The target is a SnoaL-like domain-containing protein from Gammaproteobacteria, and the sequence shown may be one domain of it. The binder is a 93-residue minibinder. Every structure and outcome described here is computed, not measured in a laboratory.

Target sequence: MDDLPTLIRRLTDLEAIRDLVRRYAHYVWQGQALNAVDLFAVDGLMDMGPDGVIKGRQNLRAIYAEKVGGDLLLHPFVHNHVIDYGPDDCGDVVEAAGTCYLDLRCVRDGQSLMGSGYYQDVYVREQGVWKFRSRKLNMCYLAKPVDGWL

Starting design, the first working design: SKKYSLEELLAMADEIVEMVREAQESGSEEAKRAAVAYALEAFPDAYASFNSKGNFIFVDNGKQVKVKLDDPDSFERLRAHLREQAVIQAAAQ

Predicted starting complex, target first:
Amino acid sequence: MDDLPTLIRRLTDLEAIRDLVRRYAHYVWQGQALNAVDLFAVDGLMDMGPDGVIKGRQNLRAIYAEKVGGDLLLHPFVHNHVIDYGPDDCGDVVEAAGTCYLDLRCVRDGQSLMGSGYYQDVYVREQGVWKFRSRKLNMCYLAKPVDGWL
Amino acid sequence: SKKYSLEELLAMADEIVEMVREAQESGSEEAKRAAVAYALEAFPDAYASFNSKGNFIFVDNGKQVKVKLDDPDSFERLRAHLREQAVIQAAAQ
Repeated sequence: MDDLPTLIRRLTDLEAIRDLVRRYAHYVWQGQALNAVDLFAVDGLMDMGPDGVIKGRQNLRAIYAEKVGGDLLLHPFVHNHVIDYGPDDCGDVVEAAGTCYLDLRCVRDGQSLMGSGYYQDVYVREQGVWKFRSRKLNMCYLAKPVDGWL
Repeated sequence: SKKYSLEELLAMADEIVEMVREAQESGSEEAKRAAVAYALEAFPDAYASFNSKGNFIFVDNGKQVKVKLDDPDSFERLRAHLREQAVIQAAAQ
């Protein structure tokens, strides 16, 4: 990272990866499940912890269309996004990692819920476009506002 | 990481159907986890889970089957889907 084109690529890559997580949250807000799935690489995966691991864009489409694109209200707020941009040796970085924190407001079975958690992400450049290679969701809390967090 | 023959996968498919039925009949969380683990042992790239209503969800190659205890035909749809996936998986080896 000792010339201007390399520095510009690093900055644009970092911004693209930041935009990736923001667009995911945006599509979830809008109930646009298939748009959210398109942010994954062809072999991308979503690890939902106890709820299982979804492998591949085809399986993501099948599951997300049922869970996200209906009448379910999901309002994620993403923040404190830490990005571990790949090796600094040539300026052609094709993989990165990150932690993306979230707060969630949602409705489940007619109940308002609030929670916080974080994604453990791996990003990959697929044909010139940054995509999720993987996301692992860790929901630390998800409860009714009146019940508190303990 | 073990690869199974077509004959083995077809037998595992039948076992998965029976494990799902038994887990739904008992409501046991241990039985549900065992059924999911066995399904993923046979079909490691699939998604398998019991949802909050107790229905079994299986997705492989973008095709979903939902299995309900009060819908006997859904168990046969699962069996047919698993057998189809067994053939696809064995052919890809």

In its modelled pose, the starting design lays a loop and three short strands against a target helix (Gln58, Asn59, Ala62, Ile63, Glu66) and a neighboring strand region (Met48 to Lys55). Binder Tyr47 is the main packing residue, resting on target Met48, Gly52, Ile54 and Ile63 and hydrogen-bonding to the backbone of Asp51. Binder Val59 packs on Asn59 and Ile63. The backbones of binder Asp45, Asn61 and Gly62 hydrogen-bond to target Asn59, and that of Pro44 to Lys55. At the edge, binder Gln64 hydrogen-bonds to target Glu66, which also forms a salt bridge with binder Lys66.

The first mutant combines Pro44→Ser, Tyr47→His and Gly62→His. It is far inferior by the score, and the working design stays. The model no longer settles on a trustworthy pose, so the new contacts cannot be read. The old ones at stake are two backbone hydrogen bonds, from positions 44 and 62, and the broad packing of Tyr47. Histidine is smaller and more polar than tyrosine, which probably suits target Ile54 and Ile63 less well, though the three swaps cannot be separated.

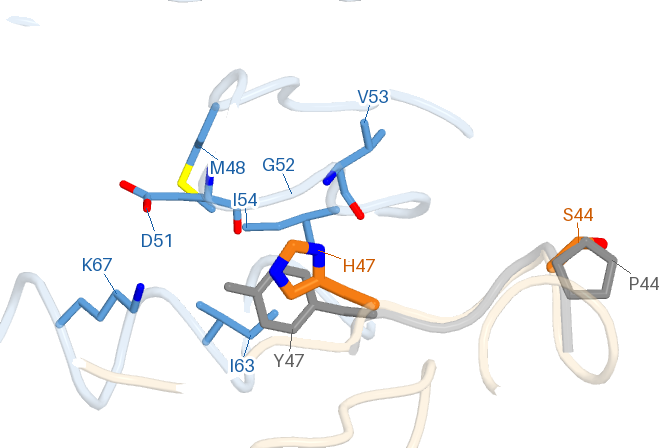
Tyr47→His and Pro44→Ser laid onto the earlier pose, with old side chains gray, new ones orange, and target residues including Met48, Ile54 and Ile63 blue. Throughout, dashed lines are the polar contacts of just the one model drawn; some don't hold up in repeat predictions, and the text doesn't count them.

The next mutant pairs Pro44→Ser with Lys66→Tyr. By the score it is far inferior to the working design, which is kept. Again no reliable placement emerges. In the working design, Lys66 on the third binder strand offers a positive charge to target Glu66; tyrosine has no such charge, a likely part of the loss. Ser44 may contribute too.

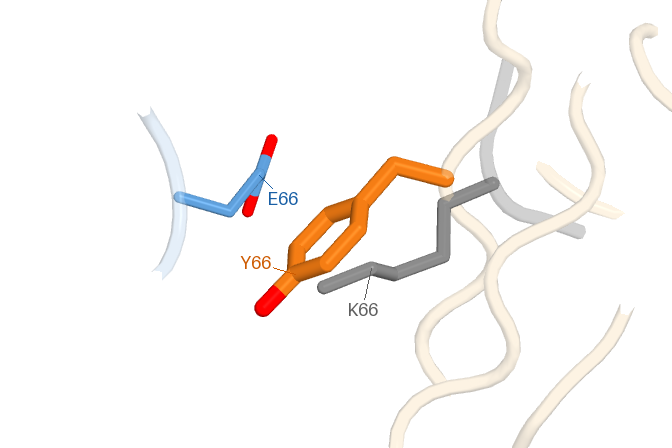
Lys66→Tyr beside target Glu66.

Three swaps come together in the following mutant: Val59→Trp, Gln64→Asp and Lys66→Arg. The result is far inferior by the score, so nothing is carried forward. Val59 is a compact side chain against target Asn59 and Ile63, and tryptophan is much larger. Asp64 brings a negative charge to a position that had hydrogen-bonded to the acidic Glu66. Arg66 keeps the positive charge, so the likelier trouble lies in the other two swaps, but with the pose uncertain this remains an inference.

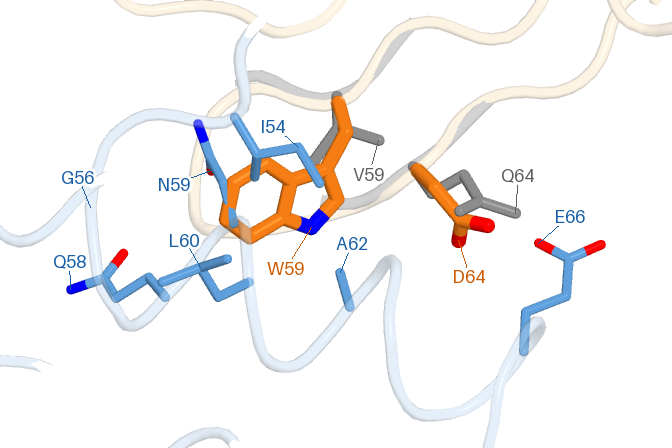
Val59→Trp and Gln64→Asp laid onto the earlier pose, near target Asn59, Ala62 and Glu66.

Ala46→Val and Asn61→Asp make up the next mutant. Far inferior by the score, it leaves the working design in place. Ala46 sits in a loop and only grazes target Val53 and Asn59, while the backbone of Asn61 hydrogen-bonds to Asn59. Neither swap removes a backbone, so the known contacts do not explain so large a drop, and the new pose is too uncertain to help.

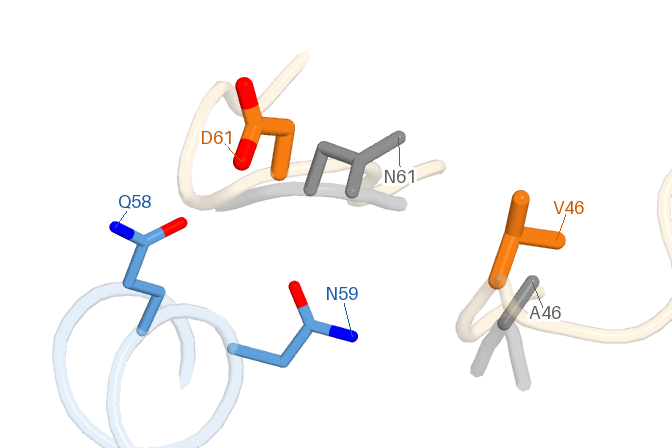
Asn61→Asp and Ala46→Val near target Gln58 and Asn59.

Now Ala46→Leu, Gly62→Leu and Gln64→Phe are tried together. This mutant also ranks far inferior by the score, and the working design is unchanged. All three swaps add greasy bulk: at a loop position with slight contact, at a glycine whose backbone bonds to target Asn59, and at the glutamine that bonds to Glu66. Crowding is a plausible reason, but the model gives no dependable pose to confirm it.

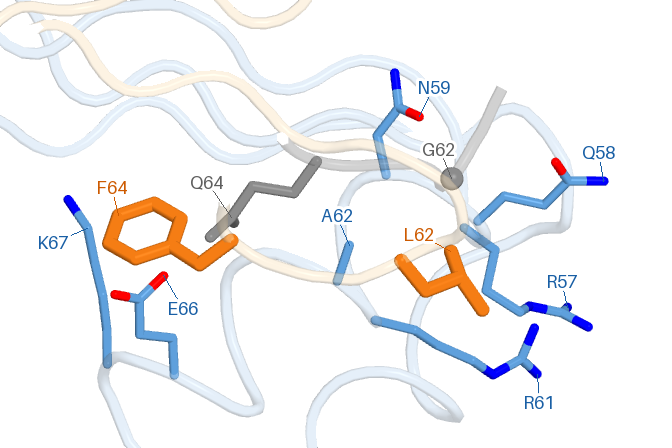
Gln64→Phe and Gly62→Leu laid onto the earlier pose, near target Asn59, Ala62 and Glu66.

Asp45→Glu and Asp60→Asn form the next mutant. It is superior by the score and becomes the working design. Glu45 keeps the backbone hydrogen bond to target Asn59 and adds a salt bridge with target Lys55, perhaps because its longer acidic side chain reaches the lysine more easily. Residue 60, on the second binder strand, touches Asn59 only lightly before and after. The new salt bridge is the visible gain, though the pair was tested together.

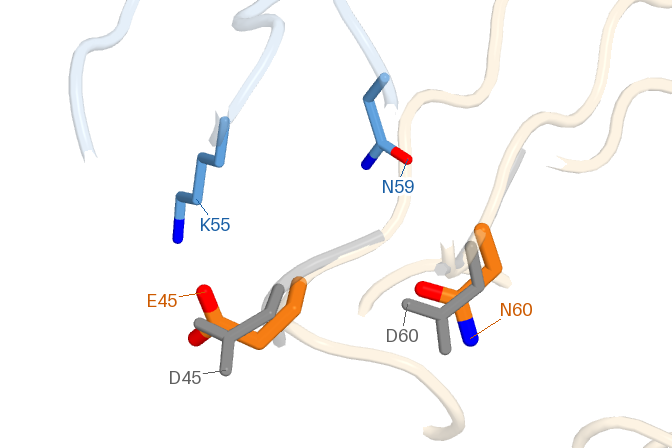
Asp45→Glu and Asp60→Asn near target Lys55 and Asn59.

From this design, a mutant takes Lys53→Met and Lys66→Gln. It is inferior by the score, and both lysines remain. Lys53, in a loop, had only brushed target Asp109, and Met53 has no steady contact. The clearer change is at position 66, where the salt bridge with target Glu66 gives way to a faint touch; glutamine is polar but uncharged, which probably accounts for some of the loss.

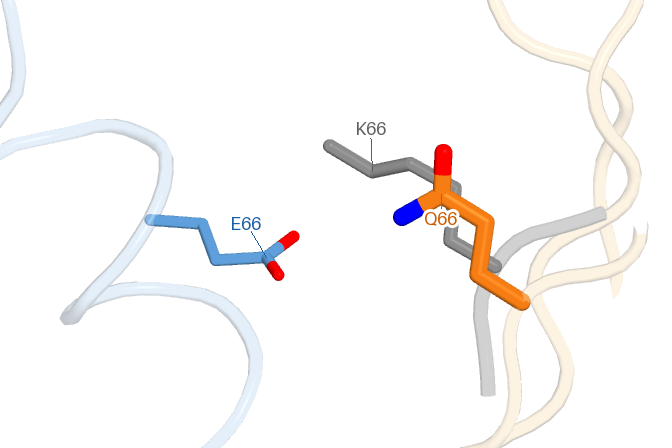
Lys66→Gln beside target Glu66.

Next come Glu45→Lys and Asn60→Arg. This mutant proves far inferior by the score, leaving the working design as it was. Glu45 had paired with target Lys55; a lysine there sets positive against positive, a likely source of repulsion. Arg60 adds a large charged side chain where Asn60 made only light contact with Asn59. No firm pose shows which swap matters more.

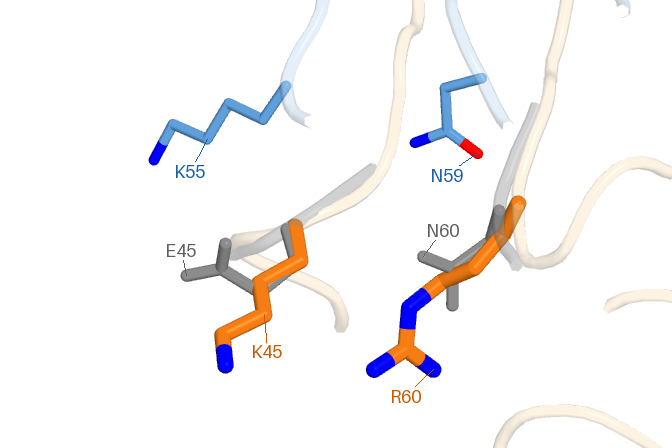
Glu45→Lys and Asn60→Arg laid onto the earlier pose, near target Lys55 and Asn59.

The neighboring loop positions change together in a mutant with Pro44→Phe and Glu45→Tyr. By the score it is far inferior, and neither swap is kept. Both positions engage target Lys55, Pro44 through its backbone and Glu45 through its charge. Tyrosine cannot supply that negative charge, which may be part of the problem, but the predicted pose is too unsure to divide the blame.

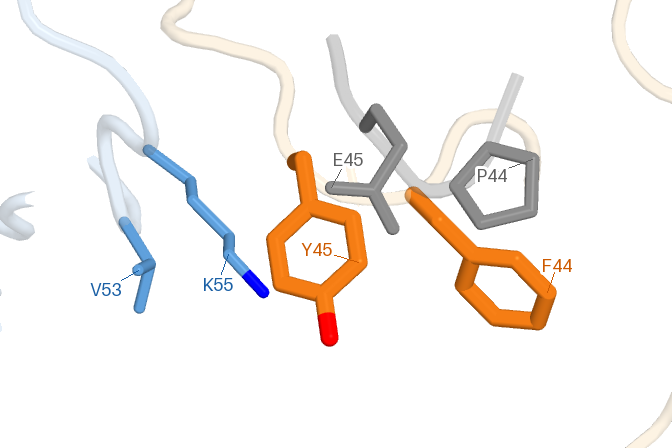
Glu45→Tyr and Pro44→Phe near target Val53 and Lys55.

Another mutant carries Glu45→Gln, Lys53→Met and Gln64→Glu. It comes out inferior by the score, so the working design holds. Gln45 retains the backbone hydrogen bond to target Asn59 but loses the salt bridge with Lys55, and Met53 again finds no steady contact. Glu64 replaces a hydrogen bond to target Glu66 with a like charge close by. Lost attraction and added repulsion together plausibly explain the result.

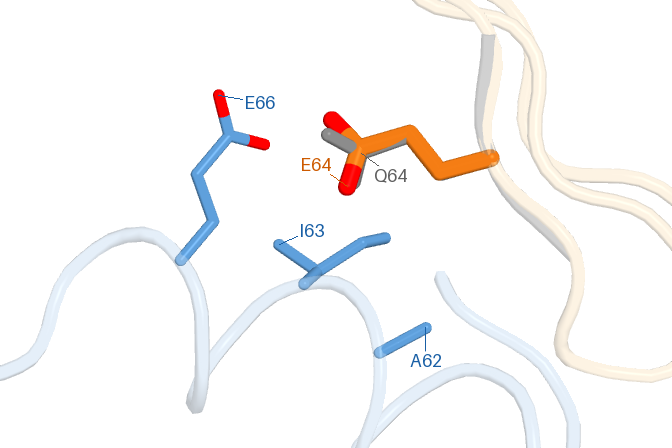
Gln64→Glu near target Ala62, Ile63 and Glu66.

Asn61→Thr and Gln64→Trp are combined next. The mutant is far inferior by the score and is set aside. Asn61 contributes a backbone hydrogen bond to target Asn59, and Gln64 a hydrogen bond to Glu66. Tryptophan is much bulkier than glutamine and may not fit here, but with no dependable pose, a role for Thr61 cannot be excluded.

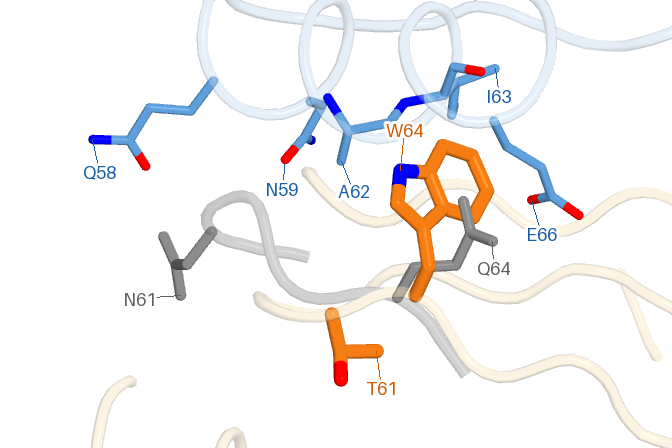
Gln64→Trp and Asn61→Thr laid onto the earlier pose, near target Asn59, Ala62 and Glu66.

The following mutant brings Ser49→Gly, Asn55→Asp and Gln64→Leu. It is superior by the score and becomes the working design. Leu64 trades the hydrogen bond to target Glu66 for packing on Ala62 and Glu66, and a mid-sized nonpolar side chain plausibly suits Ala62. Ser49 had only skimmed target Asp51, and Gly49 makes no steady contact; residue 55 has none before or after. Tyr47 also gives up its packing on Met48, so the gain is not a simple sum of contacts, and no swap can claim it alone.

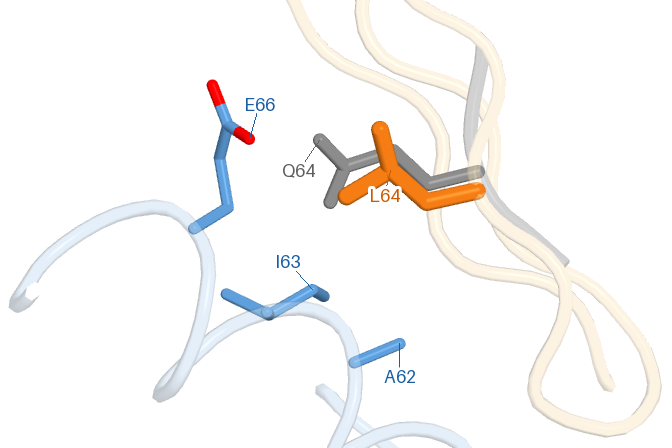
Gln64→Leu near target Ala62, Ile63 and Glu66.

Leu64→Tyr and Lys66→Ile are the next pair. Inferior by the score, this mutant does not replace the working design. Tyr64 actually widens the packing, adding target Ile63 to Ala62 and Glu66. Ile66, however, has no steady contact where Lys66 had formed a salt bridge with Glu66. The lost charge pair probably outweighs the extra packing.

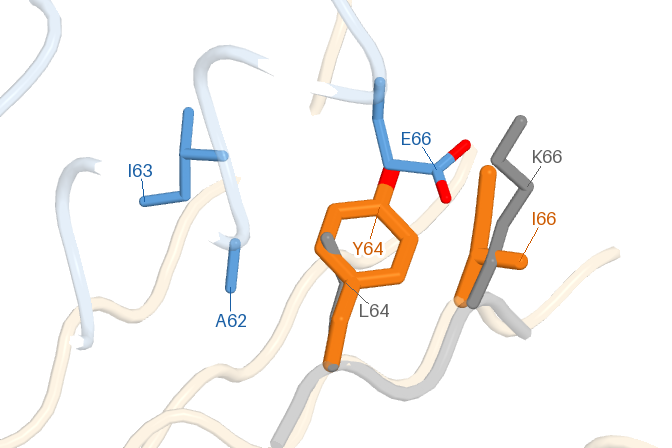
Leu64→Tyr and Lys66→Ile near target Ala62, Ile63 and Glu66.

Ala11→Glu, Glu45→Asp and Ile88→Leu then enter together. By the score this mutant is level with the working design, which is retained. Positions 11 and 88 lie in binder helices and have no steady target contact with either residue. In the current pose Glu45 shows only its backbone hydrogen bond to Asn59; Asp45 keeps that and forms a salt bridge with Lys55. The extra contact brings no clear predicted benefit, and the contacts do not say why.

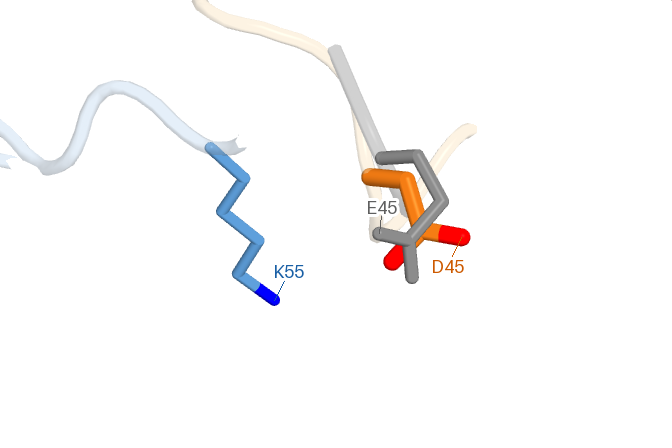
Glu45→Asp near target Lys55.

A further mutant has Glu45→His and Leu64→Ala. It is far inferior by the score, and both original residues stay. Leu64 packs on target Ala62 and Glu66, and alanine is too small to offer much of that surface. Histidine, for its part, lacks glutamate's negative charge near Lys55. Either could contribute, but the model reaches no settled pose.

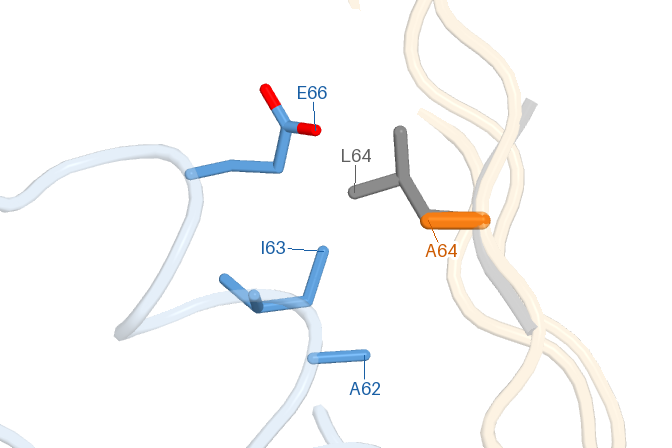
Leu64→Ala near target Ala62, Ile63 and Glu66.

Glu45→Lys returns, now with Tyr47→Ile and Val59→Ile. The outcome is far inferior by the score, and the working design stands. Tyr47 packs on target Ile54 and Ile63, and Val59 on Asn59 and Ile63. Both isoleucines stay nonpolar, so greasiness alone does not seem sufficient; the lost aromatic ring and the positive charge facing Lys55 are possible causes that this mutant cannot separate.

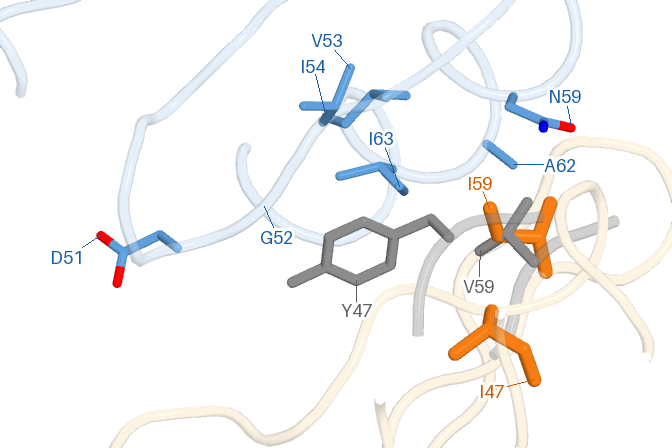
Tyr47→Ile and Val59→Ile laid onto the earlier pose, near target Ile54, Asn59 and Ile63.

The last mutant joins Tyr47→Glu, Asn60→Thr and Lys66→Arg. It too is far inferior by the score, and its swaps are dropped. Glu47 puts a charge where an aromatic ring had packed on target Ile54 and Ile63, a probable mismatch. Arg66 preserves the positive charge opposite Glu66, and residue 60 makes only light contact, so neither offers as clear a reason, although the pose is again unreliable.

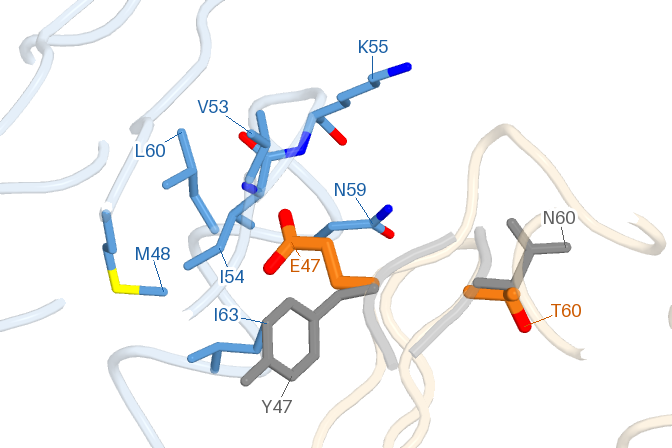
Tyr47→Glu and Asn60→Thr laid onto the earlier pose, near target Ile54, Asn59 and Ile63.

The best design is therefore the mutant that introduced Leu64, together with Gly49 and Asp55, on top of the earlier Glu45 and Asn60. It is far superior to the starting design by the score, and its interface is predicted with confidence.

Final design: SKKYSLEELLAMADEIVEMVREAQESGSEEAKRAAVAYALEAFPEAYAGFNSKGDFIFVNNGKLVKVKLDDPDSFERLRAHLREQAVIQAAAQ

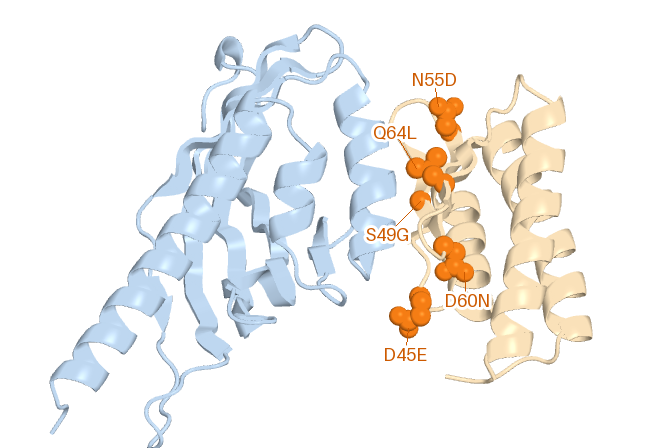
The whole final complex, with the target pale blue, the binder pale orange, and side chains that differ from the start shown as orange spheres.

What the predictions favor on this target is a small nonpolar core framed by matched charges. Because every mutant combines swaps, these lessons are tendencies rather than proofs. At position 47, tyrosine packs on target Ile54 and Ile63, and mutants with histidine, isoleucine or glutamate all fall far behind. Valine at 59 serves the same patch; tryptophan and isoleucine appear only in failing combinations. Position 64 favors leucine beside Ala62: the mutants with alanine, phenylalanine, tryptophan or an acid all lose ground, as does the one with tyrosine, though that also lacks Lys66.

Position 66 wants a positive charge for target Glu66. Lysine is the safe choice, since arginine was tried only alongside riskier swaps. Position 45, near target Lys55, favors an acid, with glutamate and aspartate about equal in the later design; lysine is best avoided. Pro44, Asn61 and Gly62 hold the loops through backbone hydrogen bonds, and no mutant that changes them does well, so they are best left alone. Added bulk at Ala46 also has no support.